The starting design is a 118-residue nanobody, modelled against a copper chaperone from Cyanophyceae.

Target: MTIELKVPSIACEACAKIITEAIKTHESDAKVKVDVENKTVSVETEASEESVRQIIQAVGHTVE

Starting nanobody: EVQLVESGGGLVQPGGSLRLSCAASGYTSSSGILGWYRQAPGKGREFVAAIITDTLTNYADSVKGRFTISRDNSKNTVYLQMNSLRAEDTAVYYCAAIDLSRDLKWYWGQGTQVTVSS

Modelled complex:
């Protein structure tokens, strides 16, 4: 399933890398795409949206 | 049950250093993400730092280059080394954890006061 989230705190590719690696640390099969310009995160995973949202928040980003 | 206990806060002069500790019990670093948050008087709680793995960390822009998060898995403890402290770093610092393997619940310590004042 594909989860789409707005993450307005994304500012650069370093943010994208941190978010991607944090998600993959806990959901190793996850496919993560981050759009830095549009500040969106797309995750293809078996995990719930709430789990992905919590990971992103835990690394210091905001999710709408 | 997960418990987080902060220590190491205190009064320090501008430019000084402190090291905060967060001792965790009932929690393992492989099951979630640990971090530090702070709340200054009259402000909301803000993110300071998180450690995802020993080599993957993140910091708020306001503390980059001055603060370092680390952990000692043998002691189940997370540290925040704070250097070059400024008055605006004055806050209650909270250790926080999210347990991603069990209940997706946030766990918070009671906080430790850091005051930076001449």
């Amino acid at each position: 399933m594909t989860i789409e989230l707005k993450v307005p705190s994304i500012a650069c590719e370093a943010c994208a890398k941190i978010i991607t690696e944090a998600i993959k640390t806990h959901e190793s099969d996850a496919k993560v795409k981050v759009d830095v310009e549009n500040k969106t995160v797309s995750v293809e995973t078996e995990a719930s949206e709430e789990s992905v949202r919590q990971i992103i928040q835990a690394v210091g980003h905001t999710v709408e | 049950e997960v418990q987080l206990v902060e220590s190491g806060g205190g009064l320090v002069q501008p430019g000084g250093s402190l090291r905060l500790s967060c001792a965790a019990s009932g929690y393992t670093s492989s099951s979630g993400i640990l971090g530090w948050y702070r709340q200054a008087p009259g402000k909301g709680r803000e993110f300071v730092a998180a450690i995802i793995t020993d080599t993957l960390t993140n910091y708020a822009d306001s503390v980059k280059g001055r603060f370092t998060i680390s952990r000692d898995n043998s002691k189940n403890t997370v540290y925040l080394q704070m250097n070059s402290l400024r008055a605006e770093d004055t806050a209650v610092y909270y250790c926080a954890a999210i347990d991603l393997s069990r209940d997706l619940k946030w766990y918070w310590g009671q906080g430790t006061q850091v005051t930076v004042s001449s």

Residues are numbered sequentially along each chain, not by an antibody scheme. The nanobody sits on a mostly helical face of the target. Its CDR2 residues I52 and L56 lie along the target helix carrying I18, E21 and A22. Its I33, F47, A50 and N58 gather around target V59, while CDR3 reaches across to target H26 and the helix running from S51 to A58.

All structures and binding outcomes here are computed, and none has been checked by experiment. Each design adds mutations to the current lead, initially the starting nanobody, and is compared with it.

## Design 1: A50S, I52V, L100Y

In the nanobody, A50 rests on target V59, I52 on target A22 and V59, and L100 on target H26 and I55. With all three replaced, predicted affinity falls. No reliable binding geometry emerges, so the loss is hard to assign, though each mutation alters a hydrophobic contact.

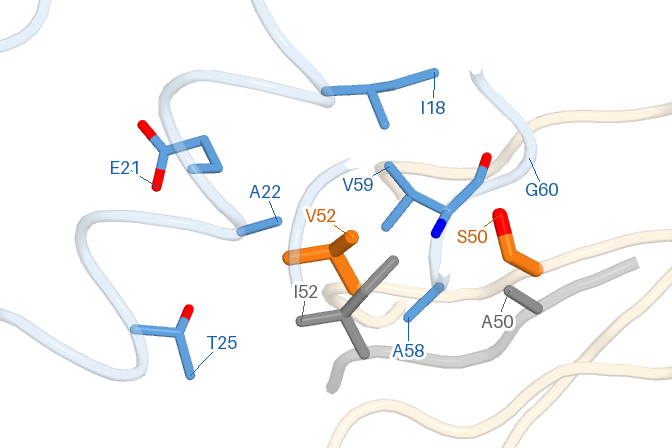
I52V and A50S near target A22 and V59, with old side chains in gray, new ones in orange and target residues in blue. Here and below, any dashes link polar atoms that lie close in one sampled model; the description keeps to bonds found in a majority of the models.

## Design 2: S31D, L104I, W106Y

S31 in CDR1 has no stable contact. In CDR3, L104 touches target S51, while W106 hydrogen-bonds to target Q54 and lies against Q57 and A58. This design scores below the current lead, and its placement is uncertain. The added charge or the reshaped CDR3 could be responsible.

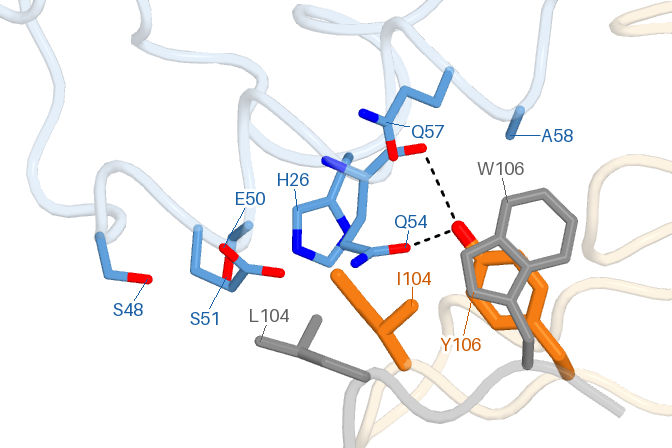
W106Y and L104I with target S51, Q54, Q57 and A58.

## Design 3: L56Q, N58H, W106K

L56 covers target I18 and E21, its neighbor N58 touches I18 and hydrogen-bonds to the target's V59 backbone, and W106 sits by target Q54. Computed binding drops sharply. There is no dependable complex to inspect, but losing leucine's hydrophobic cover and asparagine's bonding geometry together is a plausible cause.

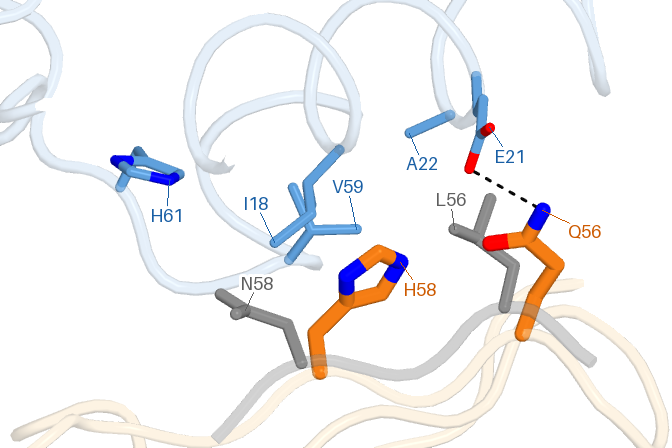
N58H and L56Q with target I18, E21 and V59.

## Design 4: I52L, R102G

I52 bridges target A22 and V59, whereas R102 in CDR3 has no lasting contact. Predicted affinity rises substantially, making this the current lead.

L52 now lies along target I18, E21 and A22, and G102 just grazes target H26. Nearby, L56 gains target K17, L100 gains T25, I98 shifts from Q54 to A58, and N58 lets go of I18. Leucine may fit the helix better, or glycine may help CDR3 settle; the effects cannot be separated.

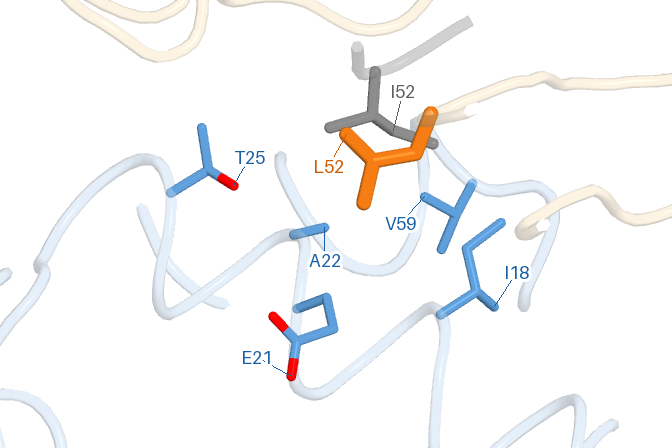
I52L with target I18, E21, A22 and V59.

## Design 5: S31Q, I98V, L100D

S31 skims target T25, and I98 contacts target A58. L100 nestles against target T25 and I55, its backbone hydrogen-bonded to H26. The combination is predicted to be very damaging.

Q31 and V98 keep the old contacts, but D100 only touches H26. A new bond from nanobody Y37 to the target's Q57 backbone does not compensate. A charge in leucine's hydrophobic seat is the likeliest problem.

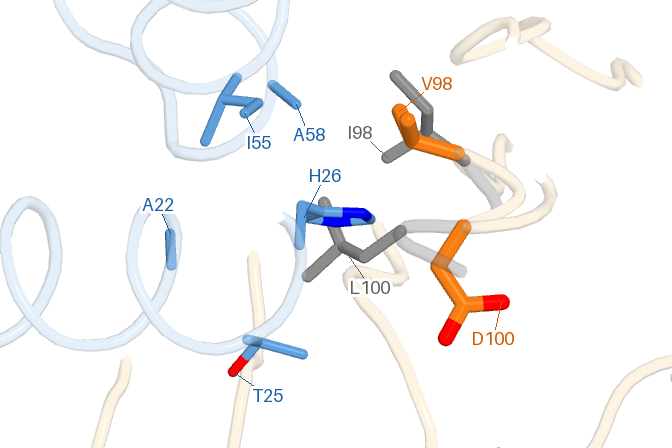
L100D and I98V with target T25, H26, I55 and A58.

## Design 6: A50R, L104N

A50 faces target V59, and in the current lead L104 fits among target H26, S51 and I55. Computed binding goes down steeply, with no convincing arrangement of the two proteins. Arginine may be too large and charged for the first spot, and asparagine too polar for the second.

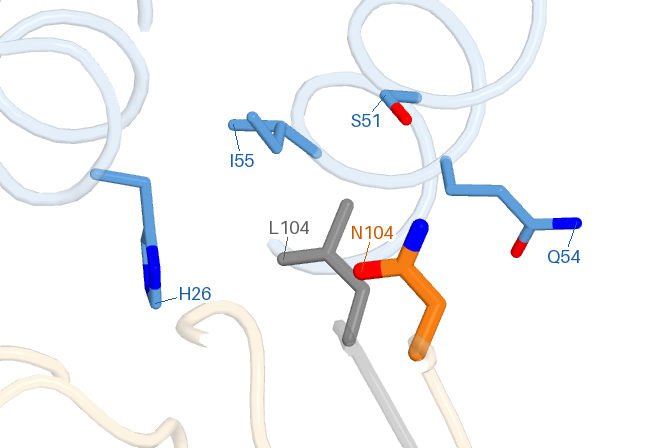
L104N with target H26, S51, Q54 and I55.

## Design 7: A50V, I98V

These mutations change the residues touching target V59 and A58, respectively. Together they are predicted to be tolerated, with no clear gain, so the current lead stays.

Both valines keep those partners. N58 gains a hydrogen bond to target H61, while F47 loses target V59 and W106 loses its bond to Q54. Small hydrophobic side chains appear acceptable here.

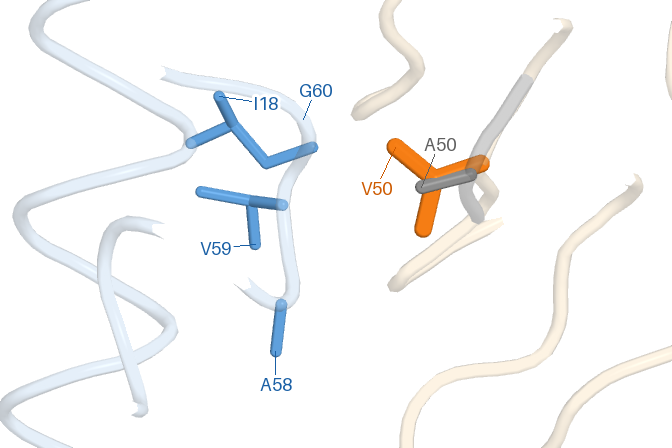
A50V with target A58, V59 and G60.

## Design 8: L52F, L56I, G102D

L52 contacts target I18, E21 and A22, L56 spans target K17, I18 and E21, and G102 brushes target H26. The result scores far below the current lead.

F52 extends to T25, I56 retains only I18, and D102 stays marginal. Isoleucine branches closer to the backbone than leucine, which may cost it reach, though the bulky ring or new charge could also matter.

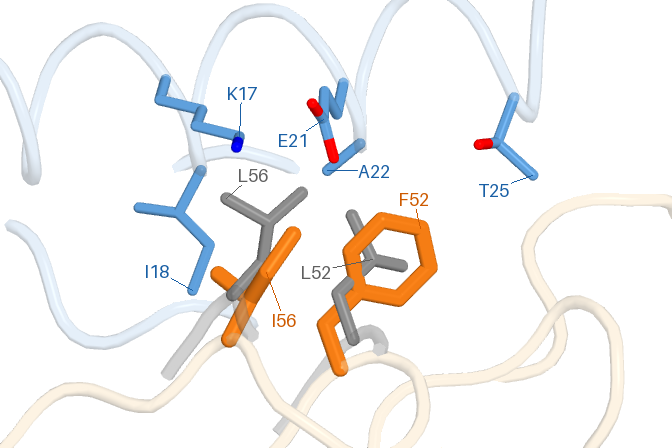
L52F and L56I with target K17, I18, E21, A22 and T25.

## Design 9: A50D, N58D, W106F

A50 and N58 both meet target V59, the latter through a hydrogen bond, and W106 engages target Q54 and A58. Predicted affinity falls a long way, and the binding mode is unresolved. Negative charges beside a hydrophobic valine are probably costly, and aspartate cannot donate a hydrogen bond as asparagine does.

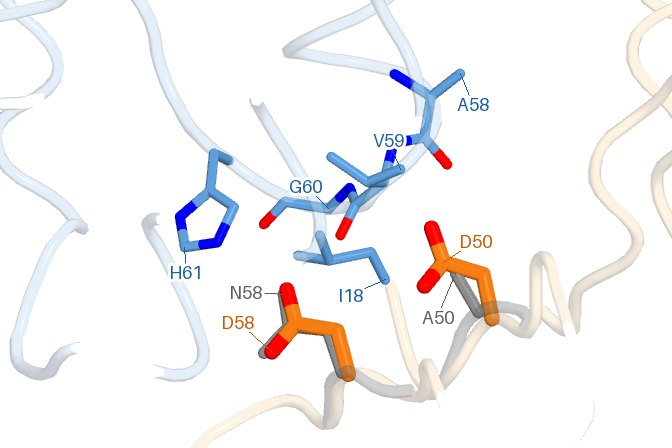
N58D and A50D overlaid on the current lead's pose, with target V59, G60 and H61.

## Design 10: A50Q, N58Q

The same pair beside target V59 now becomes glutamine. Computed binding goes down markedly.

Q50 scarcely reaches target A58 and V59, and Q58 touches target I18 instead of bonding to the V59 backbone. F47 loses target V59 and G60, and W106 its bond to Q54. Even without charge, longer polar side chains seem to pry this region apart.

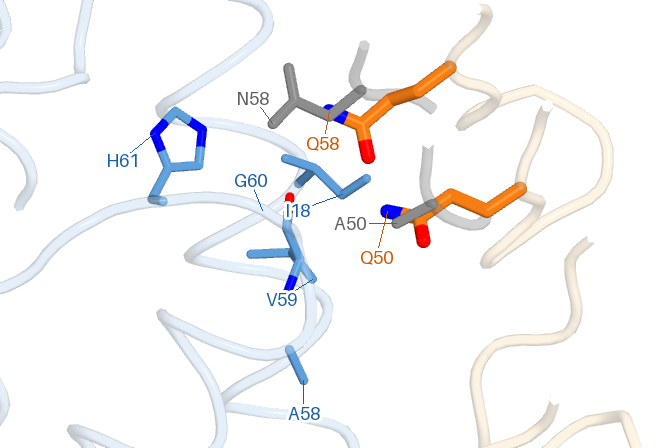
N58Q and A50Q with target I18, A58, V59 and G60.

## Design 11: I33T, I98D, L100D

I33 rests on target A58 and V59, I98 on A58, and L100 on T25 and I55. These mutations are predicted to be severely damaging. The nanobody finds no well-defined position, probably because polar and charged groups replace so much of its hydrophobic center.

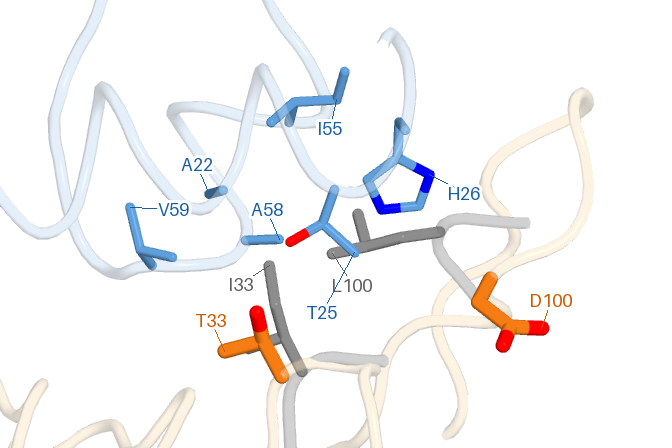
I33T and L100D with target T25, I55, A58 and V59.

## Design 12: S31A, I33V, S101T

S31 is at the edge of target T25, I33 covers target A58 and V59, and S101 has no consistent partner. Predicted affinity is essentially unchanged, and the mutations are not kept.

A31 still skims T25, V33 holds V59 but loses A58, and T101 brushes T25 and H26. In this combination, trimming isoleucine seems affordable.

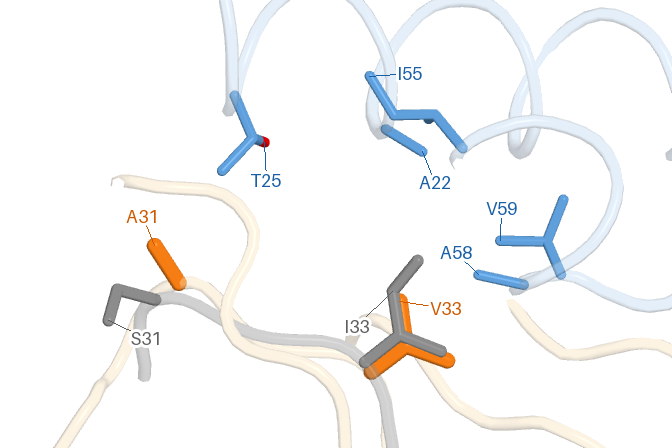
I33V and S31A with target T25, A58 and V59.

## Design 13: I98L

I98 contacts target A58 from the base of CDR3. Changing it alone is predicted to be advantageous, and this becomes the current lead.

L98 keeps A58 and adds target I55. The two side chains are isomers, so the gain probably comes from shape: leucine branches farther out and reaches more of the hydrophobic helix face.

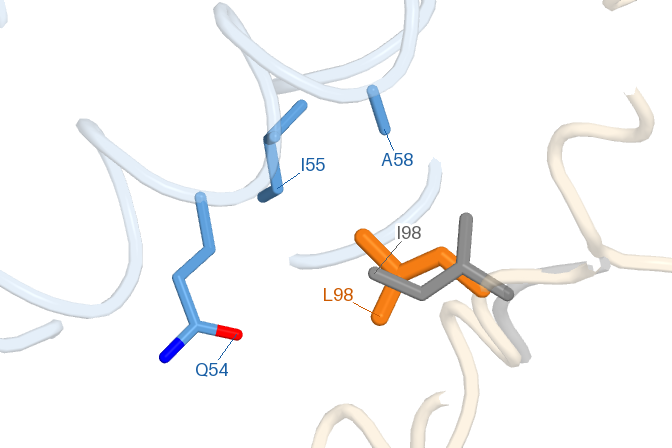
I98L with target Q54, I55 and A58.

## Design 14: T57I, L100I, L104I

T57 in CDR2 grazes target I18. L100 contacts target T25, H26 and I55, and L104 contacts H26, S51 and I55. This design scores below the current lead.

All those contacts survive, I104 adds target Q54, and Y37 bonds to the target's Q57 backbone. The contacts do not explain the decline.

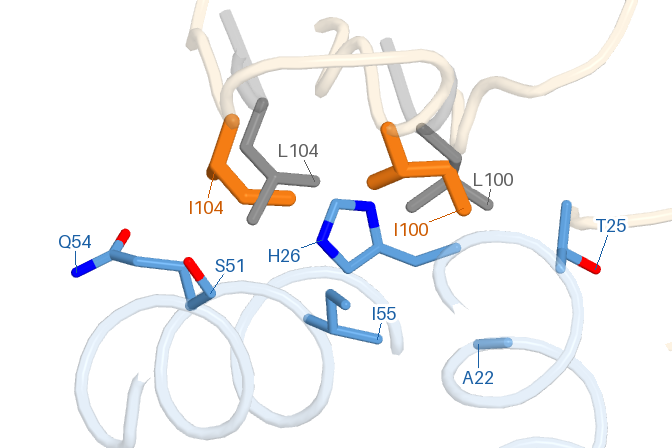
L100I and L104I with target T25, H26, S51, Q54 and I55.

## Design 15: T57I, L100N, G102H

T57 and G102 lie at the fringes of target I18 and H26, while L100 sits against T25, H26 and I55. Computed binding drops heavily.

I57 and H102 remain peripheral, but N100 keeps only H26 and loses the backbone hydrogen bond. This echoes aspartate in design 5, suggesting that polarity here is costly even without charge.

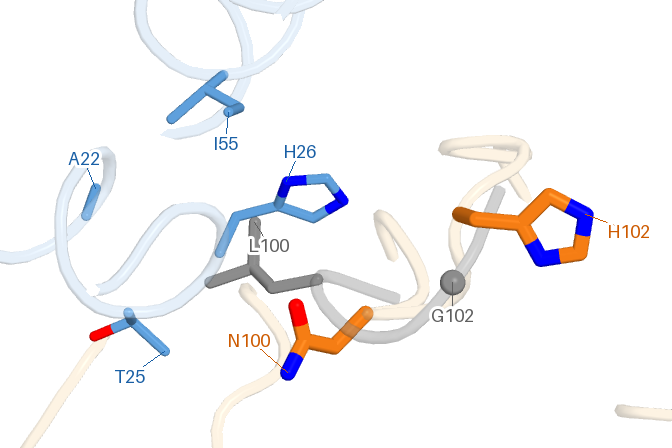
L100N and G102H with target T25, H26 and I55.

## Design 16: S31A, G32S, L34W

All three mutations are in CDR1, where only S31 reaches the target, lightly, at T25. Predicted affinity rises, and the set joins the current lead.

A31 remains marginal, and neither S32 nor W34 makes a stable target contact. The interface offers no explanation, though a better-supported loop is one possibility.

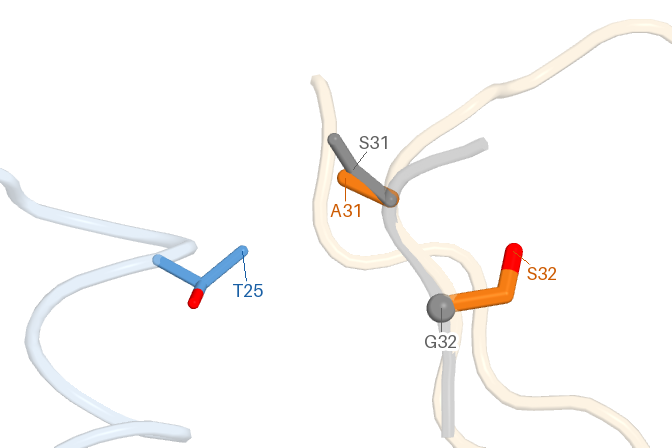
S31A and G32S with target T25.

## Design 17: S30T, T55E, W106S

The nanobody's S30 and T55 have no regular target partner, while W106 hydrogen-bonds to target Q54 and rests on A58. The design scores above the current lead and replaces it.

T30 and E55 stay off the interface, and S106 only brushes Q54. However, L98 now contacts Q54, and the L104 backbone hydrogen-bonds to it. Removing the large ring may let CDR3 settle closer, although no design isolates that mutation.

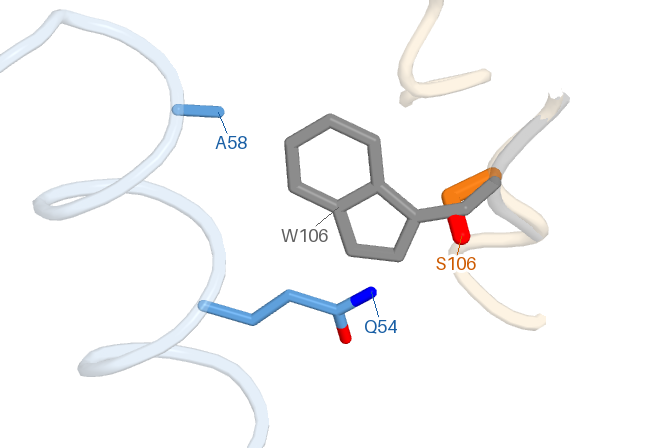
W106S with target Q54 and A58.

## Design 18: L104H

L104 now touches target H26, S51, Q54 and I55, alongside its backbone bond to Q54. This single mutation is predicted to be highly damaging.

H104 preserves the bond and the S51 contact but loses the other packing. A flat, polar ring apparently cannot fill the space as leucine does.

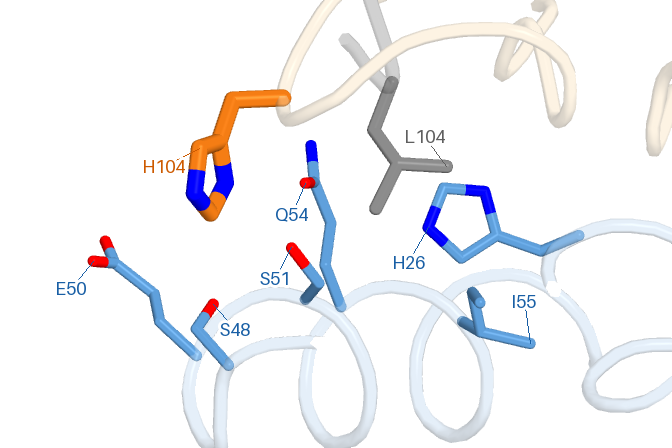
L104H with target H26, S51, Q54 and I55.

## Design 19: A31I, I33V, K105S

A31 skims target T25, I33 covers target A58 and V59, and K105 has no steady partner. Computed binding goes down sharply.

I31 and S105 make no stable contact, and V33 keeps only V59. L100 gains target A22, but L98 loses target Q54 and I55, and nanobody D54 approaches the like-charged target E21. Since I33V was tolerated in design 12, the other mutations or the changed background probably contribute.

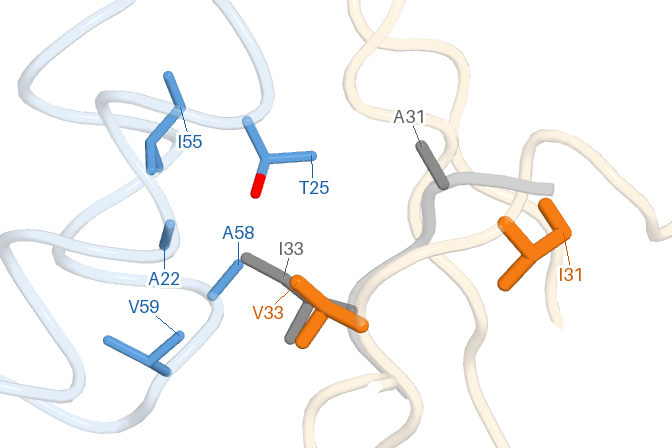
I33V and A31I with target T25, A58 and V59.

## The overall best

Design 17 is the best of the series, with a confidently modelled interface and predicted affinity far above the start. It carries S30T, S31A, G32S, L34W, I52L, T55E, I98L, R102G and W106S.

Final nanobody: EVQLVESGGGLVQPGGSLRLSCAASGYTSTASIWGWYRQAPGKGREFVAAILTDELTNYADSVKGRFTISRDNSKNTVYLQMNSLRAEDTAVYYCAALDLSGDLKSYWGQGTQVTVSS

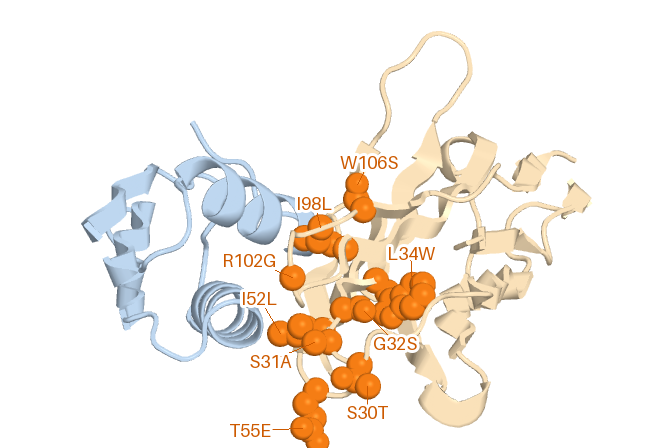
The final complex, with the target in pale blue, the nanobody in pale orange and mutated side chains as orange spheres.

## What this target wants

The predictions favor a hydrophobic surface built largely from leucine. Nanobody L52 and L56 cover the target helix from K17 to A22, while L98, L100 and L104 surround target I55. The backbones of L100 and L104 add hydrogen bonds to target H26 and Q54. The evidence is cleanest at positions 98 and 104, each tested alone.

Around target V59, the favored nanobody residues are I33, F47, a small nonpolar side chain at 50, and N58 for its bond to the target backbone. Position 106 does not need a large aromatic, and residues with little target contact, as in CDR1, are still worth exploring.

The predictions argue against polar or charged side chains at nanobody positions 50, 100 and 104, and against replacing N58, although most of those mutations came in groups. Even swapping leucine for isoleucine deserves caution, because on this target shape appears to matter alongside hydrophobicity.